Q: The target is a type II toxin-antitoxin system HicA family toxin from Actinomycetes: MVSEQSSRKVAKLLREAGWVPAADFVGSHRKWVSPQGRMMSIPEGHRMISPGVVRKIVKAIEENADDDI

The starting antibody Fv, with its heavy chain (HC) and light chain (LC) each numbered sequentially, is: VH: QVQLQQSGPGLVKPSQTLSLTCGISGDSVTSTTSLWNWLRQSPSRGLEWLGRTYYDSKWQNDYAVSMKSRITINPDTSRNQFSLQLNSVTPEDTAVYYCARISTKITKSNTKDYVVWGRGTLVTVSS VL: QSVLTQPPSASGTPGQRVTISCSGSSSNNLNDVFNWYQQVPGKPPKLLIYYNNKRISGVSDRFSGSKSGTSASLAISGLQSEDEADYYCEAILVNTAEGVFGGGTKLTVL

Folding the sequences together gives this model.
């Protein structure tokens, strides 16, 4: 079960998984790149991130991991 | 085990379009944990990444900025392959072209399949 | 080449330890992950080291990788004649997701 999360907590999850953010925002979104080059745009400018978006981010982290299987 | 089979002509005339295909076995081009890349290598420019295609909710493409105006990379799900088209070639585009698959998910028992390269195709651009 | 800089050549004698540098720039916003490839003439590049310091299965423990800031290093200990090859580092430009390679280092075993 995935709940709403703060943008700060989501950014922490991405950094801990090895994703790196772009330098600049485009509107309320900032791009993050996985260690292998997959890109995802994250609505970091929002204080809270919706459960649907959190679910997509968690799934992307799991699909871009090196030692989880 | 993932393997890549490259095909396409080895000689292309200046101003024409270079067209290469990379067949995939042991994986699906629609895999959400695979990135499908084209690269090239020449004595003058070394090893260059050209671009990639991959499926993430929809088909995504990333291209090297220097190539963006001339390059297209497309999946072909029915044939389980992906292609490179490079328009308006010049002799400076002469290189060995490689396709490569990068897994976004690595297992401890099978790191050999993390990055898989095709054998390469020499493409000469000459009159 | 300016994003990742490698020395164009390196050399050593059998049994020695050789290091190959890969210098990035903080102005390029590179990701925190460097990979290293070996290429023998006539063959495609072969991945040796990924995620800065992890070896691909089957790669000798004579090969090791490290990262410091925006720079990376590949070390080859106990140098052998079959180590004679070209070596490339790779990283990703975050803003565009472009893969970038160093210019390559030709290692000669004397």

Every structure and outcome here is predicted, and none comes from measurement.

What does HC D56Q + LC V94W do?

A: HC Asp56 forms a salt bridge with target Arg38, and LC Val94 sits against target Val20, Pro21, Ala22 and Val33. The result is a large predicted loss. No reliable complex emerges, so the lost charge and crowding by tryptophan are only possible causes.

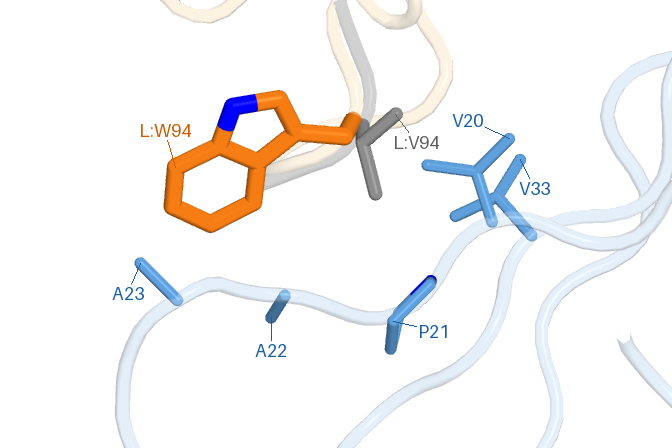
LC V94W near target Val20 to Ala23 and Val33, with the old side chain gray, the new one orange and the target residues blue. Only one of the repeated predictions is pictured each time, with dashes for its possible hydrogen bonds; only those that persist from model to model count as bonds in the text.

Q: And HC D56E + HC K108S?

A: HC Asp56 pairs with target Arg38, while HC Lys108 rests against target Asp67. The modelled interface holds level, so the starting design stays. Glutamate keeps the salt bridge and adds another to target Lys56, while serine only grazes target Asp68. The effects may cancel.

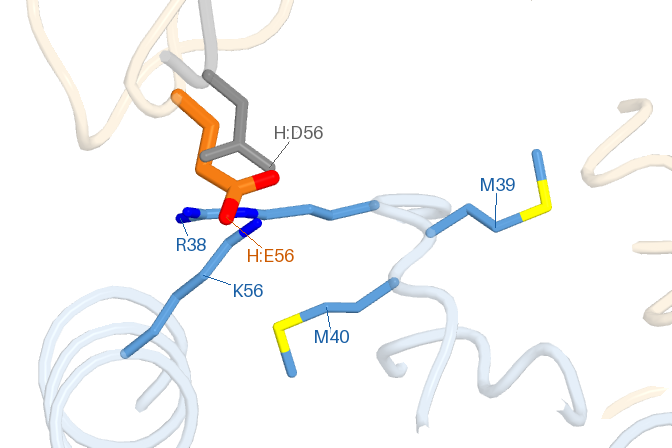
HC D56E with target Arg38, Met39, Met40 and Lys56.

Q: What about HC I102L + LC V94Y?

A: HC Ile102 touches target Gln36, and LC Val94 covers the nonpolar patch around target Val20. This variant is far less likely to bind, by the model, and has no dependable docking position. Both variants with an aromatic at LC 94 fare badly, suggesting limited room, though neither isolates that mutation.

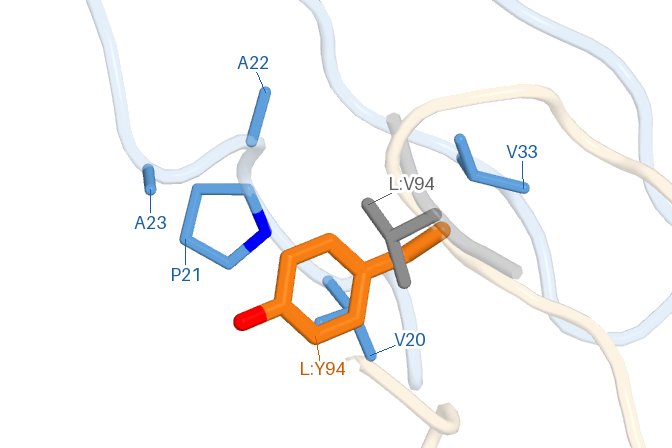
LC V94Y with target Val20 to Ala23 and Val33.

Q: What happens with LC G99R?

A: LC Gly99 has no stable contact with the target. The mutation brings a predicted gain, and this variant becomes the working design. Arginine hydrogen-bonds to the backbone of target Gln36, and LC Asn31 meets target Val20. The long side chain's reach probably outweighs the few HC contacts that disappear.

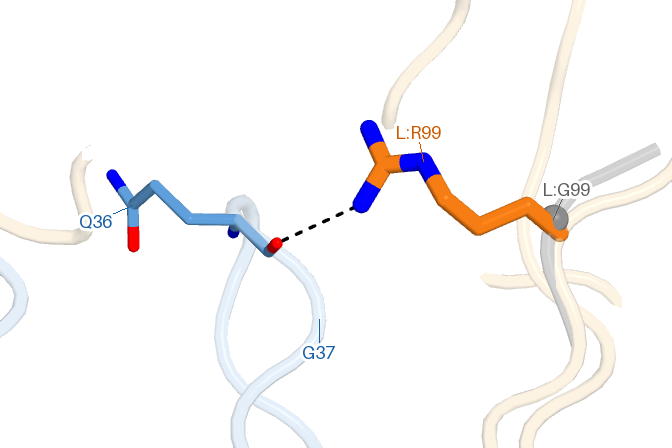
LC G99R with target Gln36 and Gly37.

Q: How does HC S103I + LC Y51W fare?

A: HC Ser103 skims target Gln36, and LC Tyr51 lies against target Pro35. The pair is predicted to be harmless but is not kept. Isoleucine stays peripheral, while tryptophan contacts target Pro35 and Asp66, so either aromatic seems to fit.

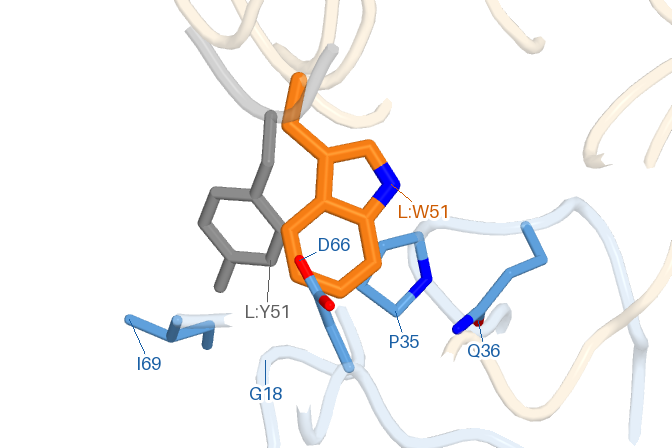
LC Y51W with target Pro35, Gln36, Asp66 and Ile69.

Q: And HC T32V + LC Y50F?

A: HC Thr32 hydrogen-bonds to target Glu63, and the framework residue LC Tyr50 brushes target Asp66. The modelled interface improves, and both mutations join the working design. Valine now leans on target Glu63, and phenylalanine on target Ile69. Nonpolar packing may serve better than a hydroxyl at one or both sites.

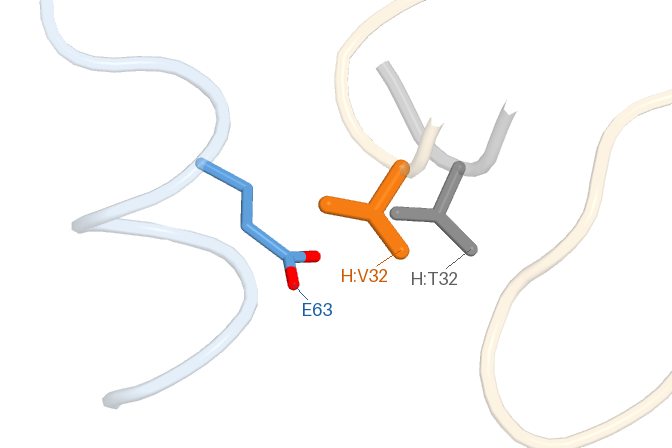
HC T32V with target Glu63.

Q: What follows from HC Y114Q + LC N29L?

A: HC Tyr114 presses against target Gln36, while LC Asn29 lightly touches target Pro21 to Ala23. This is expected to hurt badly. Neither replacement makes much contact, and other HC packing on target Arg38 and Glu63 disappears. Losing the ring may loosen the site, though leucine could contribute.

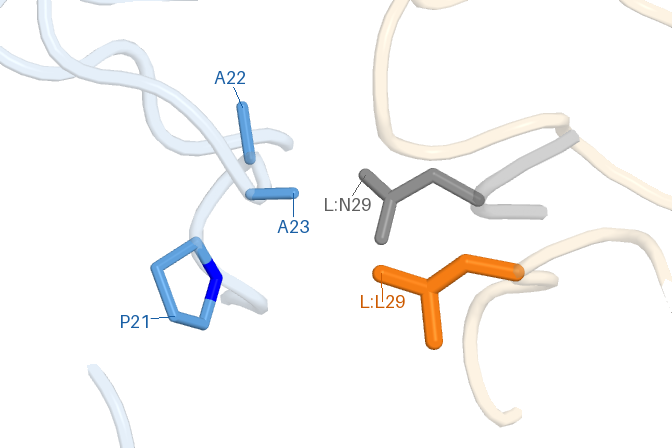
LC N29L with target Pro21, Ala22 and Ala23.

Q: What about HC S57D + HC S103V?

A: HC Ser57 makes no lasting contact, and HC Ser103 only grazes target Gln36. The modelled interface deteriorates sharply. The new residues engage the target no more than the old ones. Contacts shift elsewhere, with HC Thr104 leaving target Asn64, but they do not clearly explain so large a drop.

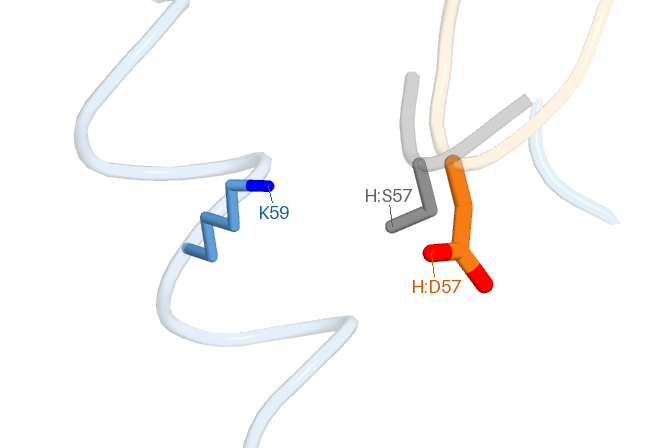
HC S57D with target Lys59.

Q: And HC R52L alone?

A: HC Arg52 hydrogen-bonds to the backbone of target Gly37. Replacing it is predicted to be very harmful. Leucine finds no stable contact, and hydrogen bonds to target Asp67 and Ile69 also vanish. This position apparently needs a long hydrogen-bond donor.

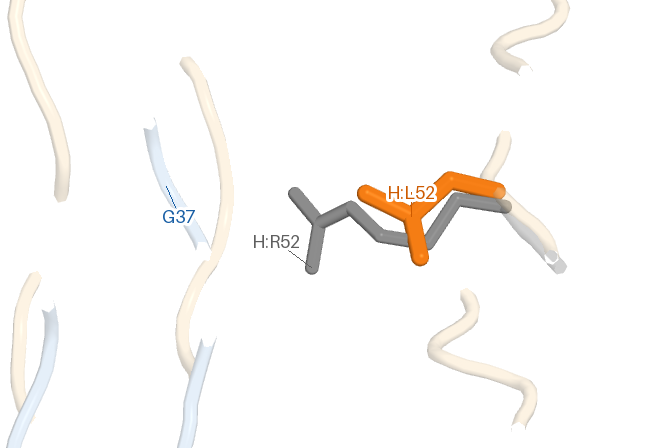
HC R52L with target Gly37.

Q: What does HC I106F + LC R99Y do?

A: HC Ile106 nestles against target Asp66 and Ile69, with its backbone bonding to Asp66 and Asp67. LC Arg99 bonds to the backbone of target Gln36. The predicted loss is large. Tyrosine preserves that bond, but phenylalanine retains only the packing on target Asp66. That points to a poor fit at HC 106, without proving it.

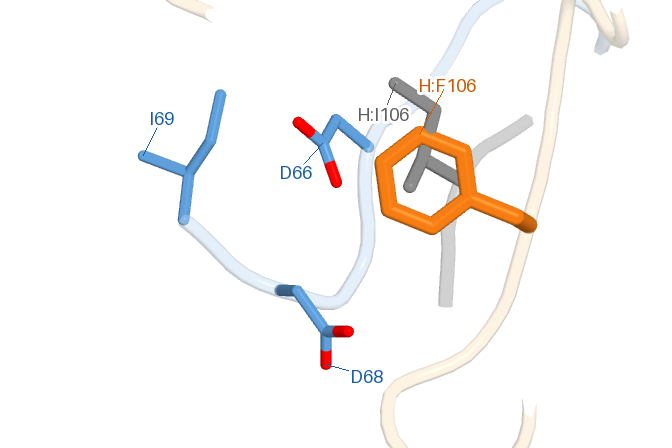
HC I106F with target Asp66, Asp68 and Ile69.

Q: How about LC N29K?

A: LC Asn29 just reaches target Pro21, Ala22 and Ala23. Predicted binding is essentially unchanged, so the working design stands. Lysine adds a hydrogen bond to the backbone of target Pro21, perhaps too exposed to water to matter.

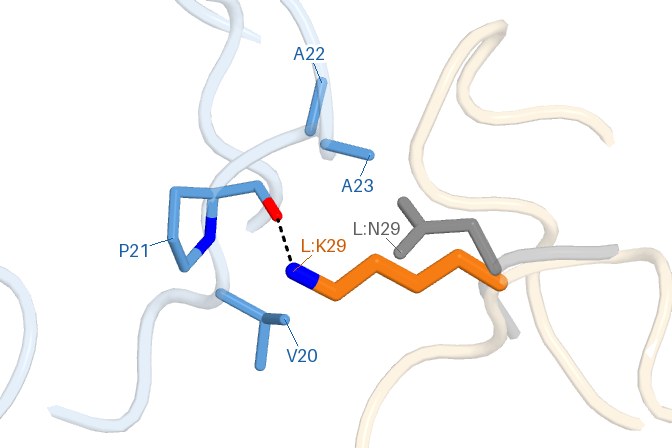
LC N29K with target Val20 to Ala23.

Q: And HC Y54S + HC T111N?

A: HC Tyr54 lies against target Arg38 and bonds to the backbone of target Met39, while HC Thr111 has no steady partner. The pair is expected to help, and both are carried forward. Serine hardly touches the target, and asparagine stays free. However, HC Val32 now bonds through its backbone to target Arg38, and HC Gln60 takes over the bond to Met39, although HC Asp56 loses its bridge to Arg38. A smaller residue at HC 54 may let its neighbours resettle, but the two mutations cannot be separated.

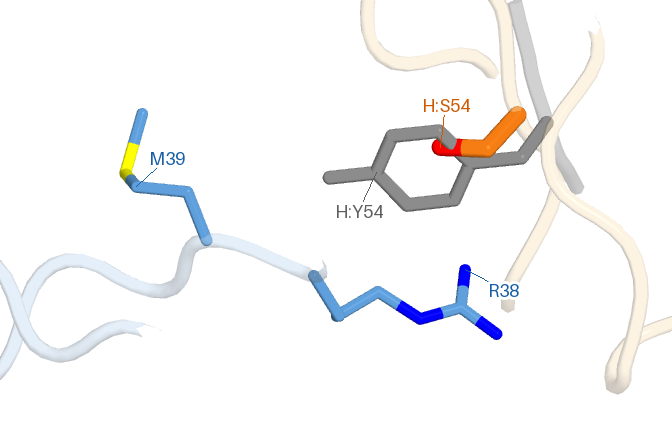
HC Y54S with target Arg38 and Met39.

Q: What comes of HC I106V + HC T107K?

A: HC Ile106 holds target Asp66, Asp67 and Ile69, while HC Thr107 skims that same tail. The prediction hardly moves, and neither is kept. Valine preserves the backbone bonds but loses target Ile69, and lysine contacts target Asp67, plausibly an even trade.

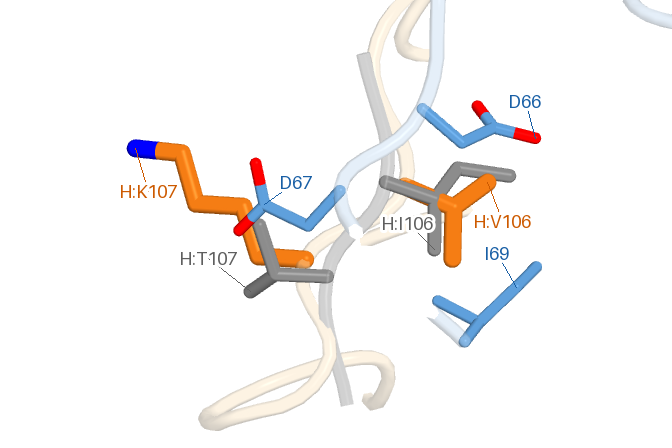
HC I106V + HC T107K with target Asp66, Asp67 and Ile69.

Q: What about HC T104S + LC N31Y?

A: HC Thr104 touches target Gln36 and Asn64 and hydrogen-bonds to Gln36 and Glu63. LC Asn31 brushes target Val20 and Pro35. By the model, this variant is less likely to bind. Serine loses both contacts with target Gln36, and tyrosine finds no steady partner. Threonine's methyl group may help seat the loop, though either mutation could be responsible.

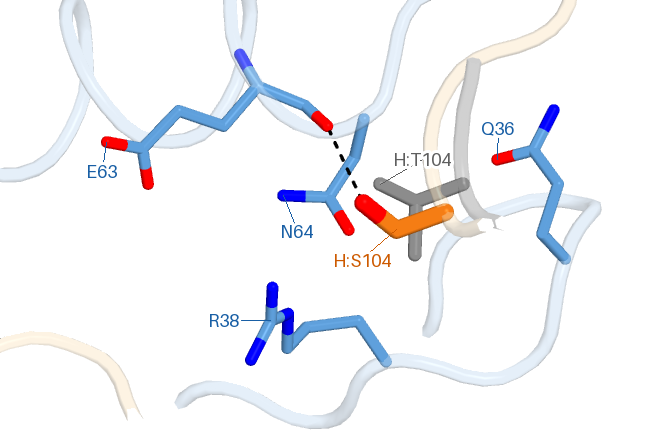
HC T104S with target Gln36, Arg38, Glu63 and Asn64.

Q: And LC I92L?

A: LC Ile92 loosely borders target Val33 to Gly37. The swap is predicted to be neutral and is not adopted. Leucine meets target Gly37, but HC Tyr114 leaves target Gln36 and LC Val94 leaves target Val33, which probably offsets the new contact.

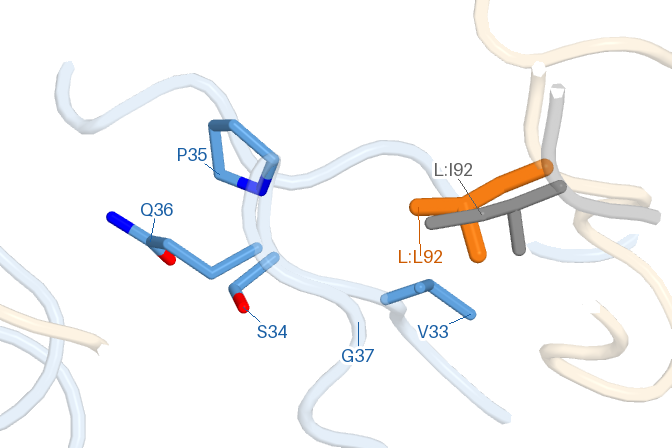
LC I92L with target Val33 to Gly37.

Q: How does HC Y114F + LC N95F fare?

A: HC Tyr114 rests on target Gln36, and LC Asn95 hydrogen-bonds to the backbone of target Ala23. The outcome is a predicted loss. HC Phe114 keeps its packing, while LC Phe95 trades that bond for contacts with target Val26 and Lys31. The trade may be the cost, though the missing tyrosine hydroxyl could also matter.

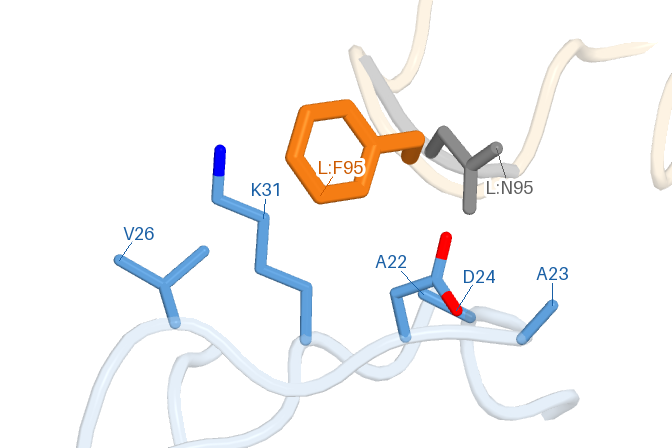
LC N95F with target Ala23, Val26 and Lys31.

Q: Which design is best overall?

A: It carries HC T32V + HC Y54S + HC T111N + LC Y50F + LC G99R, a large predicted gain over the start, with a confidently modelled interface: VH: QVQLQQSGPGLVKPSQTLSLTCGISGDSVTSVTSLWNWLRQSPSRGLEWLGRTSYDSKWQNDYAVSMKSRITINPDTSRNQFSLQLNSVTPEDTAVYYCARISTKITKSNNKDYVVWGRGTLVTVSS VL: QSVLTQPPSASGTPGQRVTISCSGSSSNNLNDVFNWYQQVPGKPPKLLIFYNNKRISGVSDRFSGSKSGTSASLAISGLQSEDEADYYCEAILVNTAERVFGGGTKLTVL

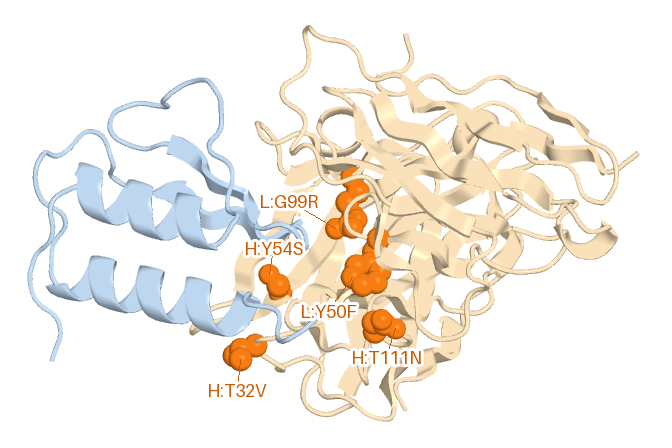
The final complex, with the target pale blue, the binder pale orange and the mutated side chains as orange spheres.

Q: What does this target want from a binder?

A: The predictions favor long polar side chains that reach the target backbone at Gln36, Gly37 and Met39, supplied by LC Arg99, HC Arg52 and HC Gln60 respectively. They also favor surrounding target Pro35 and Gln36 with HC Thr104 and aromatics at HC 114 and LC 51.

Compact nonpolar residues appear to suit LC 94 on the target's Val20 patch, HC 32 beside target Glu63, and HC 106 along the target's acidic tail. Paired mutations also suggest a small residue at HC 54, an acid at HC 56 (which ends up bridging to target Lys59) and asparagine at LC 95.

The clearest thing to avoid is losing the hydrogen bond from HC Arg52. More tentatively, the predictions disfavor bulky rings at LC 94 or HC 106, and removing the ring at HC 114.